Engineer: Which surface of the target, a bacterial cupin domain-containing protein, does this nanobody cover?

Analyst: It lies across the strands near the start of the chain, a strand near the end, and neighbouring loops, a patch mixing hydrophobic and charged side chains. Every structure and outcome here is computed, with effects judged from a predicted interface and never measured.

Engineer: The target sequence is SDGIEMKYLWDAETFLLRCQPGAIIPPHGHDLTEHLIVVSGDLLIDDMAFAVGDYHTMPPGTRHDNARTRGGCILFVQSRA

The starting nanobody is QVQLVESGGGLVQPGGRLRLSCAASGFTGKFYMAQWYRQSPGTERELVAAILIELGVADYGDSVKGRFTISRDNAKTTVYLEMNSLKPEDTATYYCSAYGKGVDYWGRGTQVTVSS

Computed backbone of the complex, before any changes:
């Protein structure tokens, strides 16, 4: 996707996303809980704002239609039960 | 039962190209991430490329960055590895792996040999 890069860290479920200012993270579904930490920058999900150090979980079967960043961000993501 | 099957390996000259394919059968769901790994005898398995299936965003091992491209088809059921500017050092068995529903699935591998 435009303005989004991934860094694979270990095993099949743990990675970083680097998102450029204004990037939109497309809707996606997942079978397991997605654990997310904002490492840098800002993130908006469904009009809720997340800042550095904020932790968010997305339960299985959820989708995010409005995930985006204004200033850019780095996110740590892990998909686990 | 779920099976990943690699194809497209073979013998190629240095500087050549190959396209590997990895097809899944028997899986009822979506893979979250897929990867290509490679291994030469006497070495540890090494990450070649990884892709987040839904987003199409990828990462690569340093030794292949700029030369290899991981992708998937529109239906997101087949994963590819386009290998360009092949070197003798790329000689290895290439394995496809995919993660979904909390399980890592592995293929049996396909041989790539880069030699004059």
């Amino acid at each position: 996707s435009d303005g989004i890069e991934m860094k694979y860290l270990w095993d099949a479920e743990t990675f970083l996303l680097r998102c450029q200012p204004g990037a939109i993270i497309p809707p996606h579904g997942h079978d397991l809980t997605e654990h997310l930490i904002v490492v840098s920058g800002d993130l908006l999900i469904d009009d809720m704002a997340f800042a550095v150090g904020d932790y968010h979980t997305m339960p299985p079967g959820t989708r995010h239609d409005n995930a985006r960043t204004r200033g850019g961000c780095i996110l740590f993501v892990q998909s686990r039960a | 039962q779920v099976q990943l099957v690699e194809s497209g390996g073979g013998l190629v000259q240095p500087g050549g190209r190959l396209r590997l394919s990895c097809a899944a059968s028997g899986f009822t769901g979506k893979f979250y991430m897929a990867q290509w790994y490679r291994q030469s005898p006497g070495t540890e398995r090494e990450l070649v490329a990884a892709i987040l299936i839904e987003l199409g965003v990828a990462d690569y091992g340093d030794s292949v960055k700029g030369r290899f491209t991981i992708s998937r088809d529109n239906a997101k059921t087949t994963v590819y590895l386009e290998m360009n500017s092949l070197k003798p050092e790329d000689t290895a068995t290439y394995y496809c792996s995919a993660y979904g529903k909390g399980v890592d699935y592995w293929g049996r591998g396909t041989q790539v040999t880069v030699s004059s």

Numbering runs sequentially along each chain, with no antibody scheme. What happens with the binder swap A58F?

Analyst: A58, in CDR2, only grazes the target's M6. The mutant is computed to be highly unfavorable against the starting design. No reliable binding pose emerges, perhaps because a ring cannot fit there without disturbing CDR2.

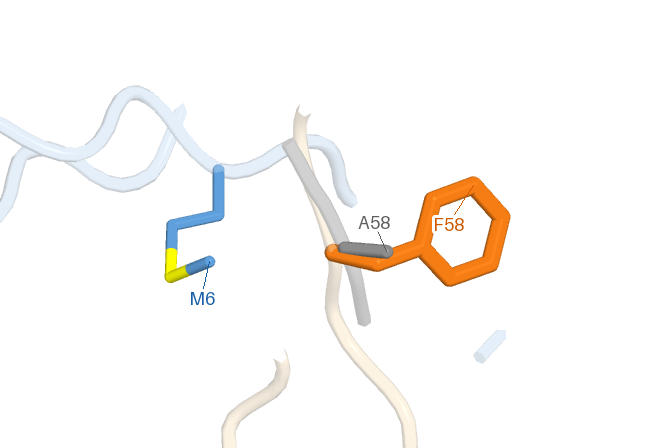
A58F is overlaid on the earlier pose near M6, with the old side chain gray, the new one orange and target residues blue. In every panel, a dashed line is a polar contact in that particular model; the discussion ignores those that don't recur across predictions.

Engineer: What about K30T in CDR1?

Analyst: K30 brushes the target's D31. This mutant outperforms the start in silico by a wide margin and becomes the running best. T30 still hardly reaches D31, but the binder's M33 gains packing on target M6 and its Q35 hydrogen-bonds to target Y8, while its Y99 leaves target L32. The benefit may be indirect, through how CDR1 settles.

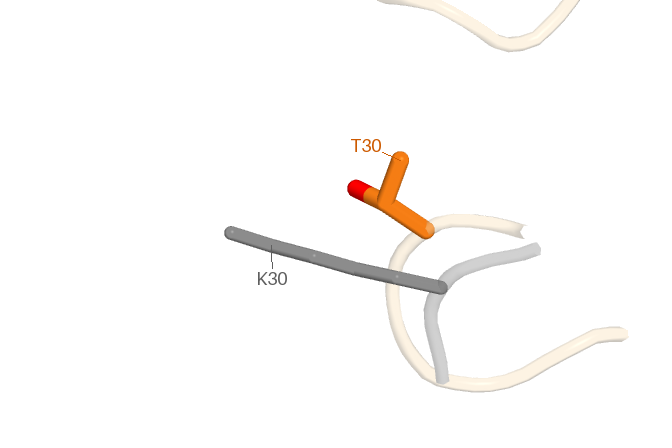
K30T is shown with no target residue close enough to draw.

Engineer: With T30 kept, how do D59T and G102L fare together?

Analyst: The binder's D59 lies against target M6, K7 and Y8, forming a salt bridge with K7 and a hydrogen bond to the Y8 backbone. G102, in CDR3, skims target L32. The pair underperforms badly in silico, with no dependable pose. Losing the aspartate's polar contacts could explain that, as could crowding at 102.

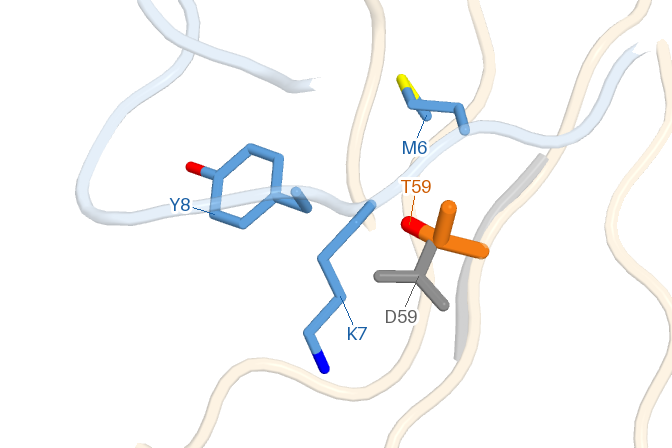
D59T is overlaid on the earlier pose beside M6, K7 and Y8.

Engineer: And A58T?

Analyst: The alanine has just its slight contact with target M6. The swap is computed to be unfavorable relative to the running best. T58 remains marginal to M6; the binder's Y99 gains a hydrogen bond to target E13, and its Q35 loses the one to Y8. Even modest extra bulk may shift the fit.

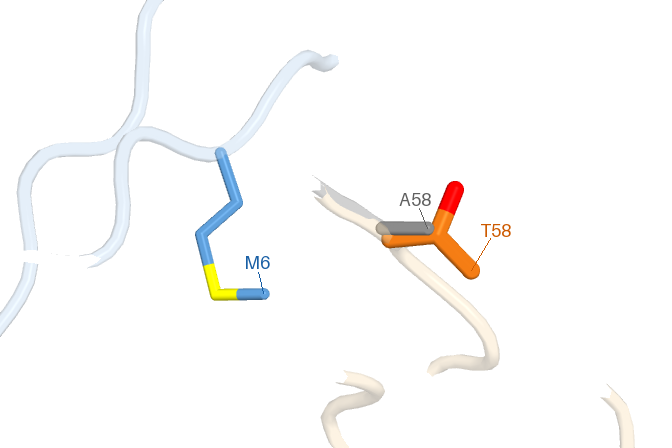
A58T is shown beside M6.

Engineer: What comes of Y32E with G102V?

Analyst: The binder's Y32, in CDR1, rests on target F15, H30, E34 and S79 and hydrogen-bonds to E34, while G102 is at the edge of L32. In silico, the mutant heavily underperforms. Its placement is uncertain. Glutamate would plausibly repel E34, although the valine may also contribute.

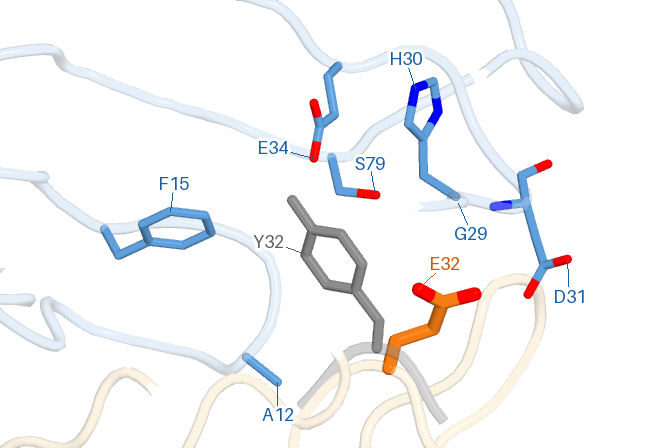
Y32E is overlaid on the earlier pose near F15, H30, E34 and S79.

Engineer: Suppose Y32F is paired with L55W.

Analyst: Y32 supplies that packing and the bond to E34. L55, in CDR2, lies on target P26 and H28, with a backbone hydrogen bond to S1. The combination is computed to be strongly unfavorable and yields no trustworthy pose. Phenylalanine lacks the hydroxyl that bonds to E34, and tryptophan may be too large; either could be responsible.

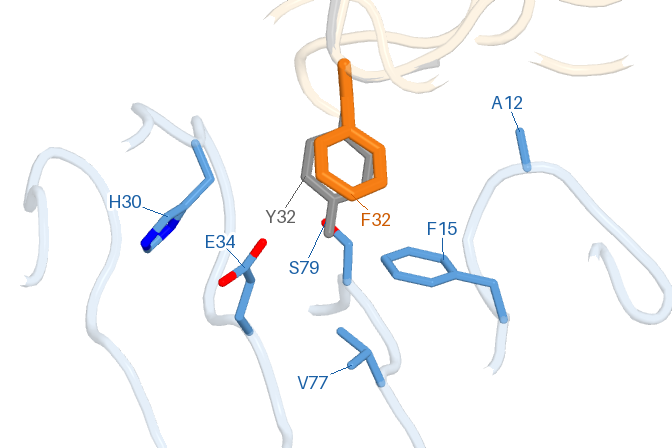
Y32F is overlaid on the earlier pose near F15, H30, E34 and S79.

Engineer: How about T30Y and I51F?

Analyst: The binder's T30 and I51 only graze target D31 and M6, respectively. This mutant underperforms the running best by a long way in silico. Both rings stay peripheral, and the binder's Y99 regains target L32, so the contacts do not explain the drop.

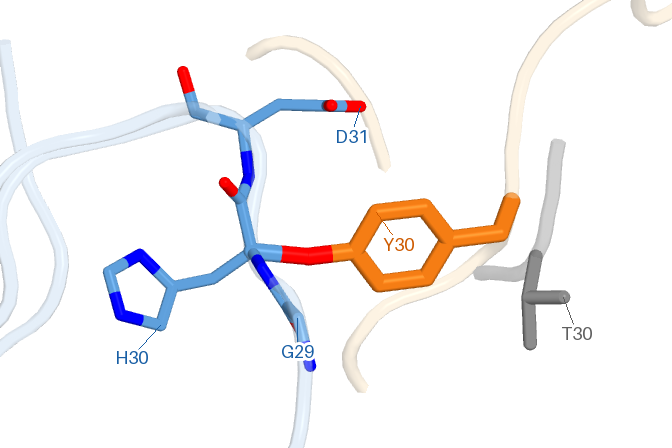
T30Y is shown near G29, H30 and D31.

Engineer: What do Y32N and L55S do?

Analyst: They replace the ring on target F15 and E34 and the leucine on P26 and H28. The result is computed to be very unfavorable, and the binder cannot be placed reliably. Both side chains become smaller and more polar, which probably costs packing.

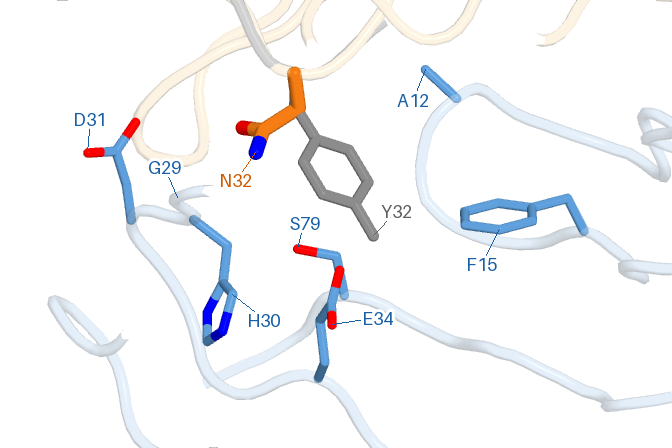
Y32N is overlaid on the earlier pose near F15, H30, E34 and S79.

Engineer: And Y32R alongside A58W?

Analyst: Y32 bonds to target E34 and covers F15, whereas A58 scarcely meets M6. The pair underperforms severely in silico, without a convincing pose. Arginine could in principle pair with E34, but phenylalanine at 58 is damaging alone, so tryptophan may mask whatever arginine does.

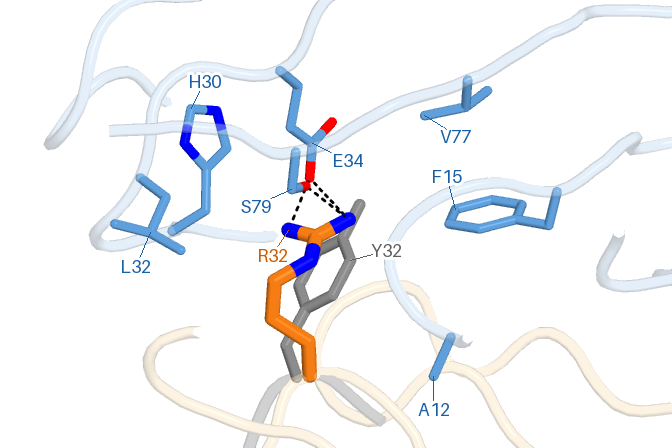
Y32R is shown near F15, H30, E34 and S79.

Engineer: What does Q35N change?

Analyst: The binder's Q35 packs against target Y8 and hydrogen-bonds to it. Shortening it is computed to be highly unfavorable. N35 loses Y8 and merely brushes A12, and the binder's K65 comes near the like-charged target K7. Asparagine probably lacks the reach, and the binder may shift as a result.

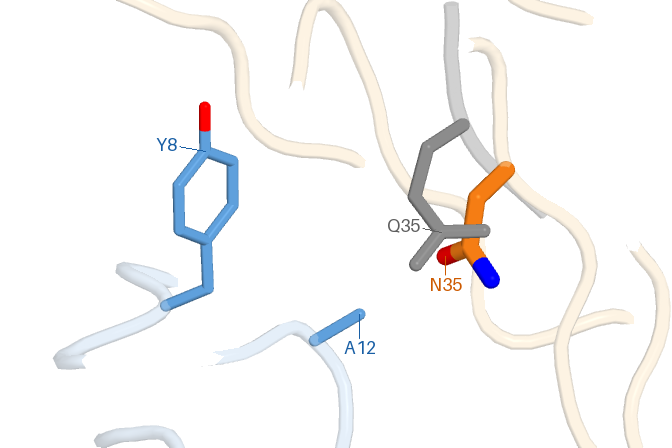
Q35N is shown beside Y8 and A12.

Engineer: What is predicted for A58L?

Analyst: A58 sits at the fringe of target M6. With leucine there, the mutant greatly underperforms in silico and has no credible pose. Together with threonine and phenylalanine, this suggests the position has little room to spare.

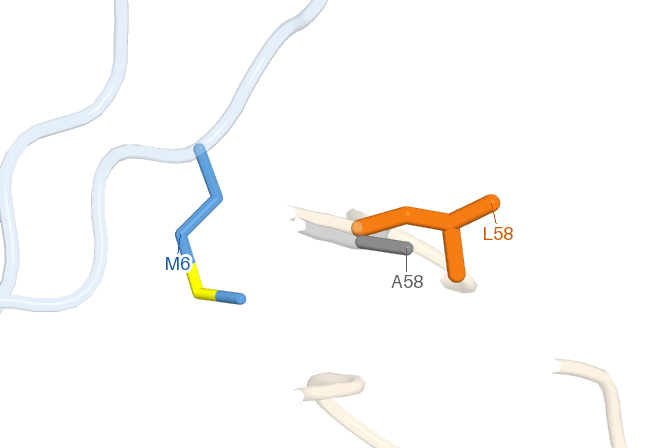
A58L is overlaid on the earlier pose beside M6.

Engineer: How does Y32K do with K101M?

Analyst: Y32 contacts target F15, H30, E34 and S79, and K101, in CDR3, lies on target D31. This mutant outperforms the running best in silico and replaces it. K32 keeps packing on F15 and forms a salt bridge with E34, while M101 stays on D31. The binder's E54 takes over target H28 from L55, and its Q35 loses Y8. Lysine's hydrocarbon stem and charged tip seem to suit F15 and E34, but the credit cannot be divided between the swaps.

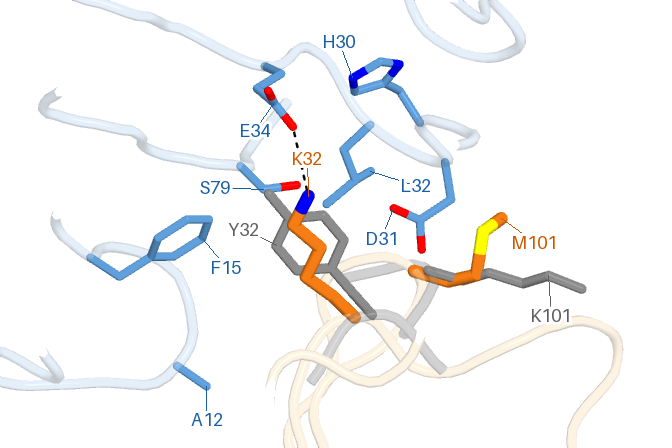
Y32K and K101M are shown near F15, D31, E34 and S79.

Engineer: Carrying T30, K32 and M101 forward, what about L55F with Y99R?

Analyst: L55 lies on target P26 and bonds through its backbone to S1. Y99, in CDR3, covers target A12, E13 and L32 and hydrogen-bonds to the S79 backbone. The pair is computed to be strongly unfavorable. F55 adds I25 and H28, and R99 forms a salt bridge with E13 but gives up L32 and S79. The binder's K32 turns from E34 to E13 and S79. The new contacts apparently fail to make up for that rearrangement.

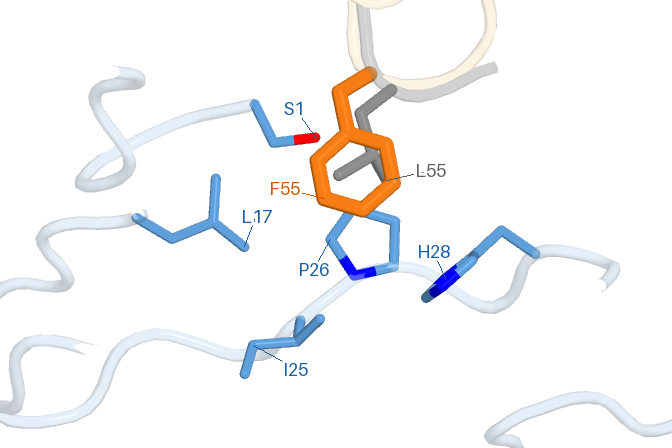
L55F is shown near S1, I25, P26 and H28.

Engineer: And D59K with G102S?

Analyst: D59 runs along target M6, K7 and Y8, bonding to the Y8 backbone, and G102 just reaches L32. In silico, this mutant underperforms drastically, leaving the pose unresolved. Lysine cannot accept that hydrogen bond and may repel K7, though losing the glycine could matter too.

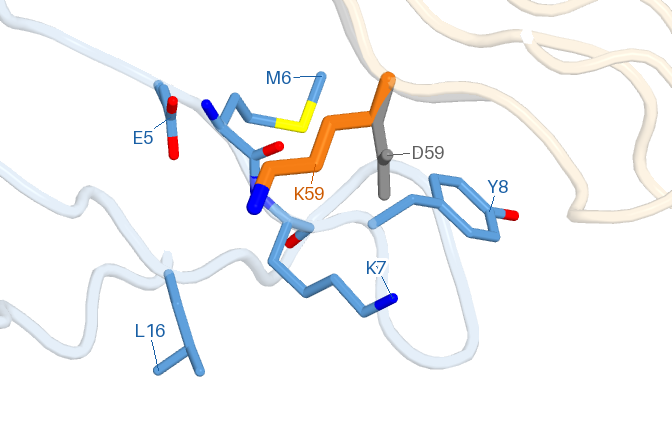
D59K is overlaid on the earlier pose near M6, K7 and Y8.

Engineer: What happens with I51V and Y99I?

Analyst: I51 grazes target M6, while Y99 spans A12, E13, L32 and the S79 backbone. These swaps are computed to be very unfavorable. V51 remains marginal, and I99 keeps only A12 and E13. The binder's K32 trades its E34 salt bridge for a hydrogen bond to S79. That thinner interface may contribute, but the valine's part is unknown.

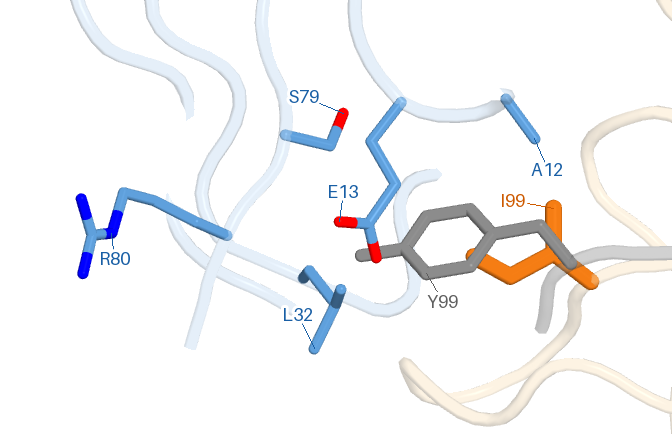
Y99I is shown near A12, E13, L32 and S79.

Engineer: What about K32D alone?

Analyst: K32 rests on target F15 and pairs with E34. The mutant underperforms by a large margin in silico, and no reliable pose is found. A short acidic side chain probably packs poorly on F15 and repels E34.

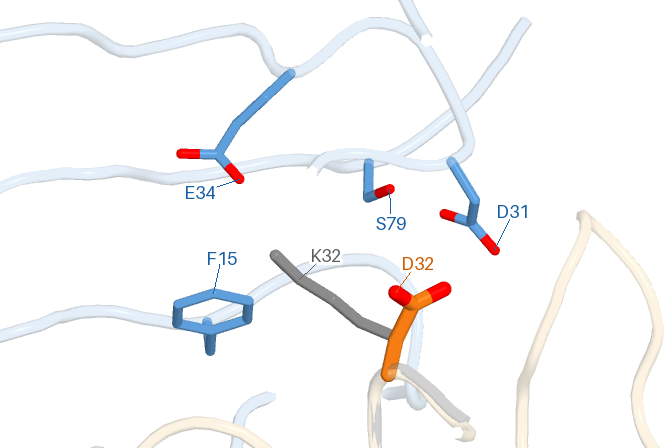
K32D is overlaid on the earlier pose near F15, D31, E34 and S79.

Engineer: How do E54Y and Y99N fare?

Analyst: The binder's E54 lies on target H28 and hydrogen-bonds to the G29 backbone; Y99 contacts A12, E13, L32 and S79. The mutant is computed to be about neutral, so the running best stays. Y54 keeps H28, N99 keeps only A12, K32 loses F15 and E34, and V57 loses E5. Meanwhile, the binder's Q35 regains target Y8 and its L55 reaches L17. These gains may offset the losses, suggesting that neither Y99 nor the salt bridge is indispensable.

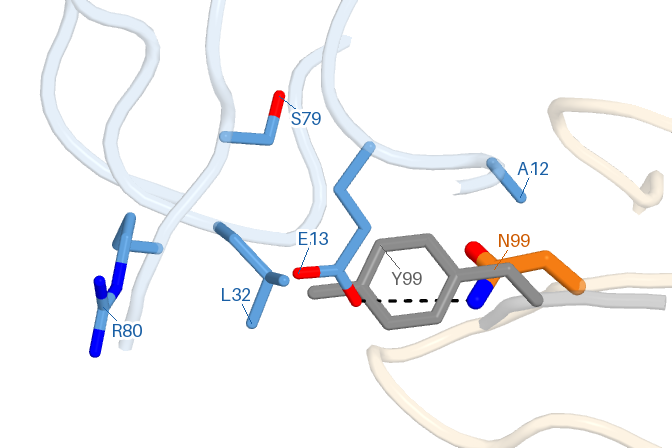
Y99N is shown near A12, E13, L32 and S79.

Engineer: Which design is best overall?

Analyst: The one carrying K30T, Y32K and K101M. It far outperforms the start in silico, with a confidently predicted interface. Its sequence is QVQLVESGGGLVQPGGRLRLSCAASGFTGTFKMAQWYRQSPGTERELVAAILIELGVADYGDSVKGRFTISRDNAKTTVYLEMNSLKPEDTATYYCSAYGMGVDYWGRGTQVTVSS

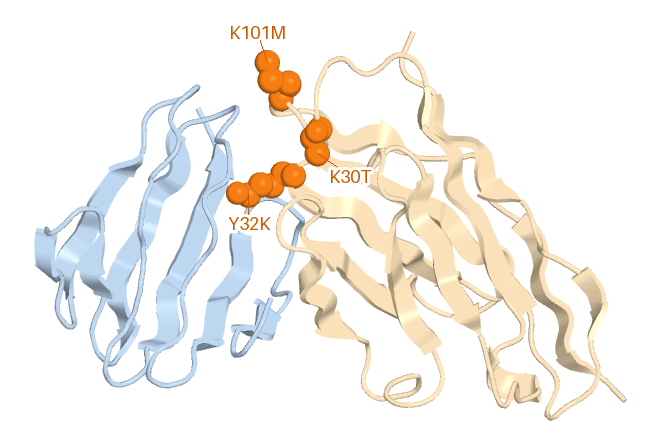
The whole final complex is shown with the target pale blue, the binder pale orange and side chains differing from the start as orange spheres.

Engineer: So what does this target want from a binder?

Analyst: The predictions favor hydrophobic cover for target I4, M6 and F15, supplied by the binder's M33, L52 and V57, with L55 on target P26. Target Y8 is held by binder M33, L47 and A50, with hydrogen bonds from Y37 and D59. Most of these positions are untested, so their roles rest on modelled contacts.

At binder position 32, the predictions favor a side chain that packs on F15 and donates a bond to E34: tyrosine or, in combination with M101, lysine. They also favor threonine at 30, glutamine over asparagine at 35, and alanine at 58, and they disfavor an acid at 32 or added bulk at 58. Y99 usefully covers target A12, E13 and L32, though one combination manages without it. Keeping I51, L55, D59 and G102 is the cautious choice, since their replacements all fare poorly, but only ever in pairs.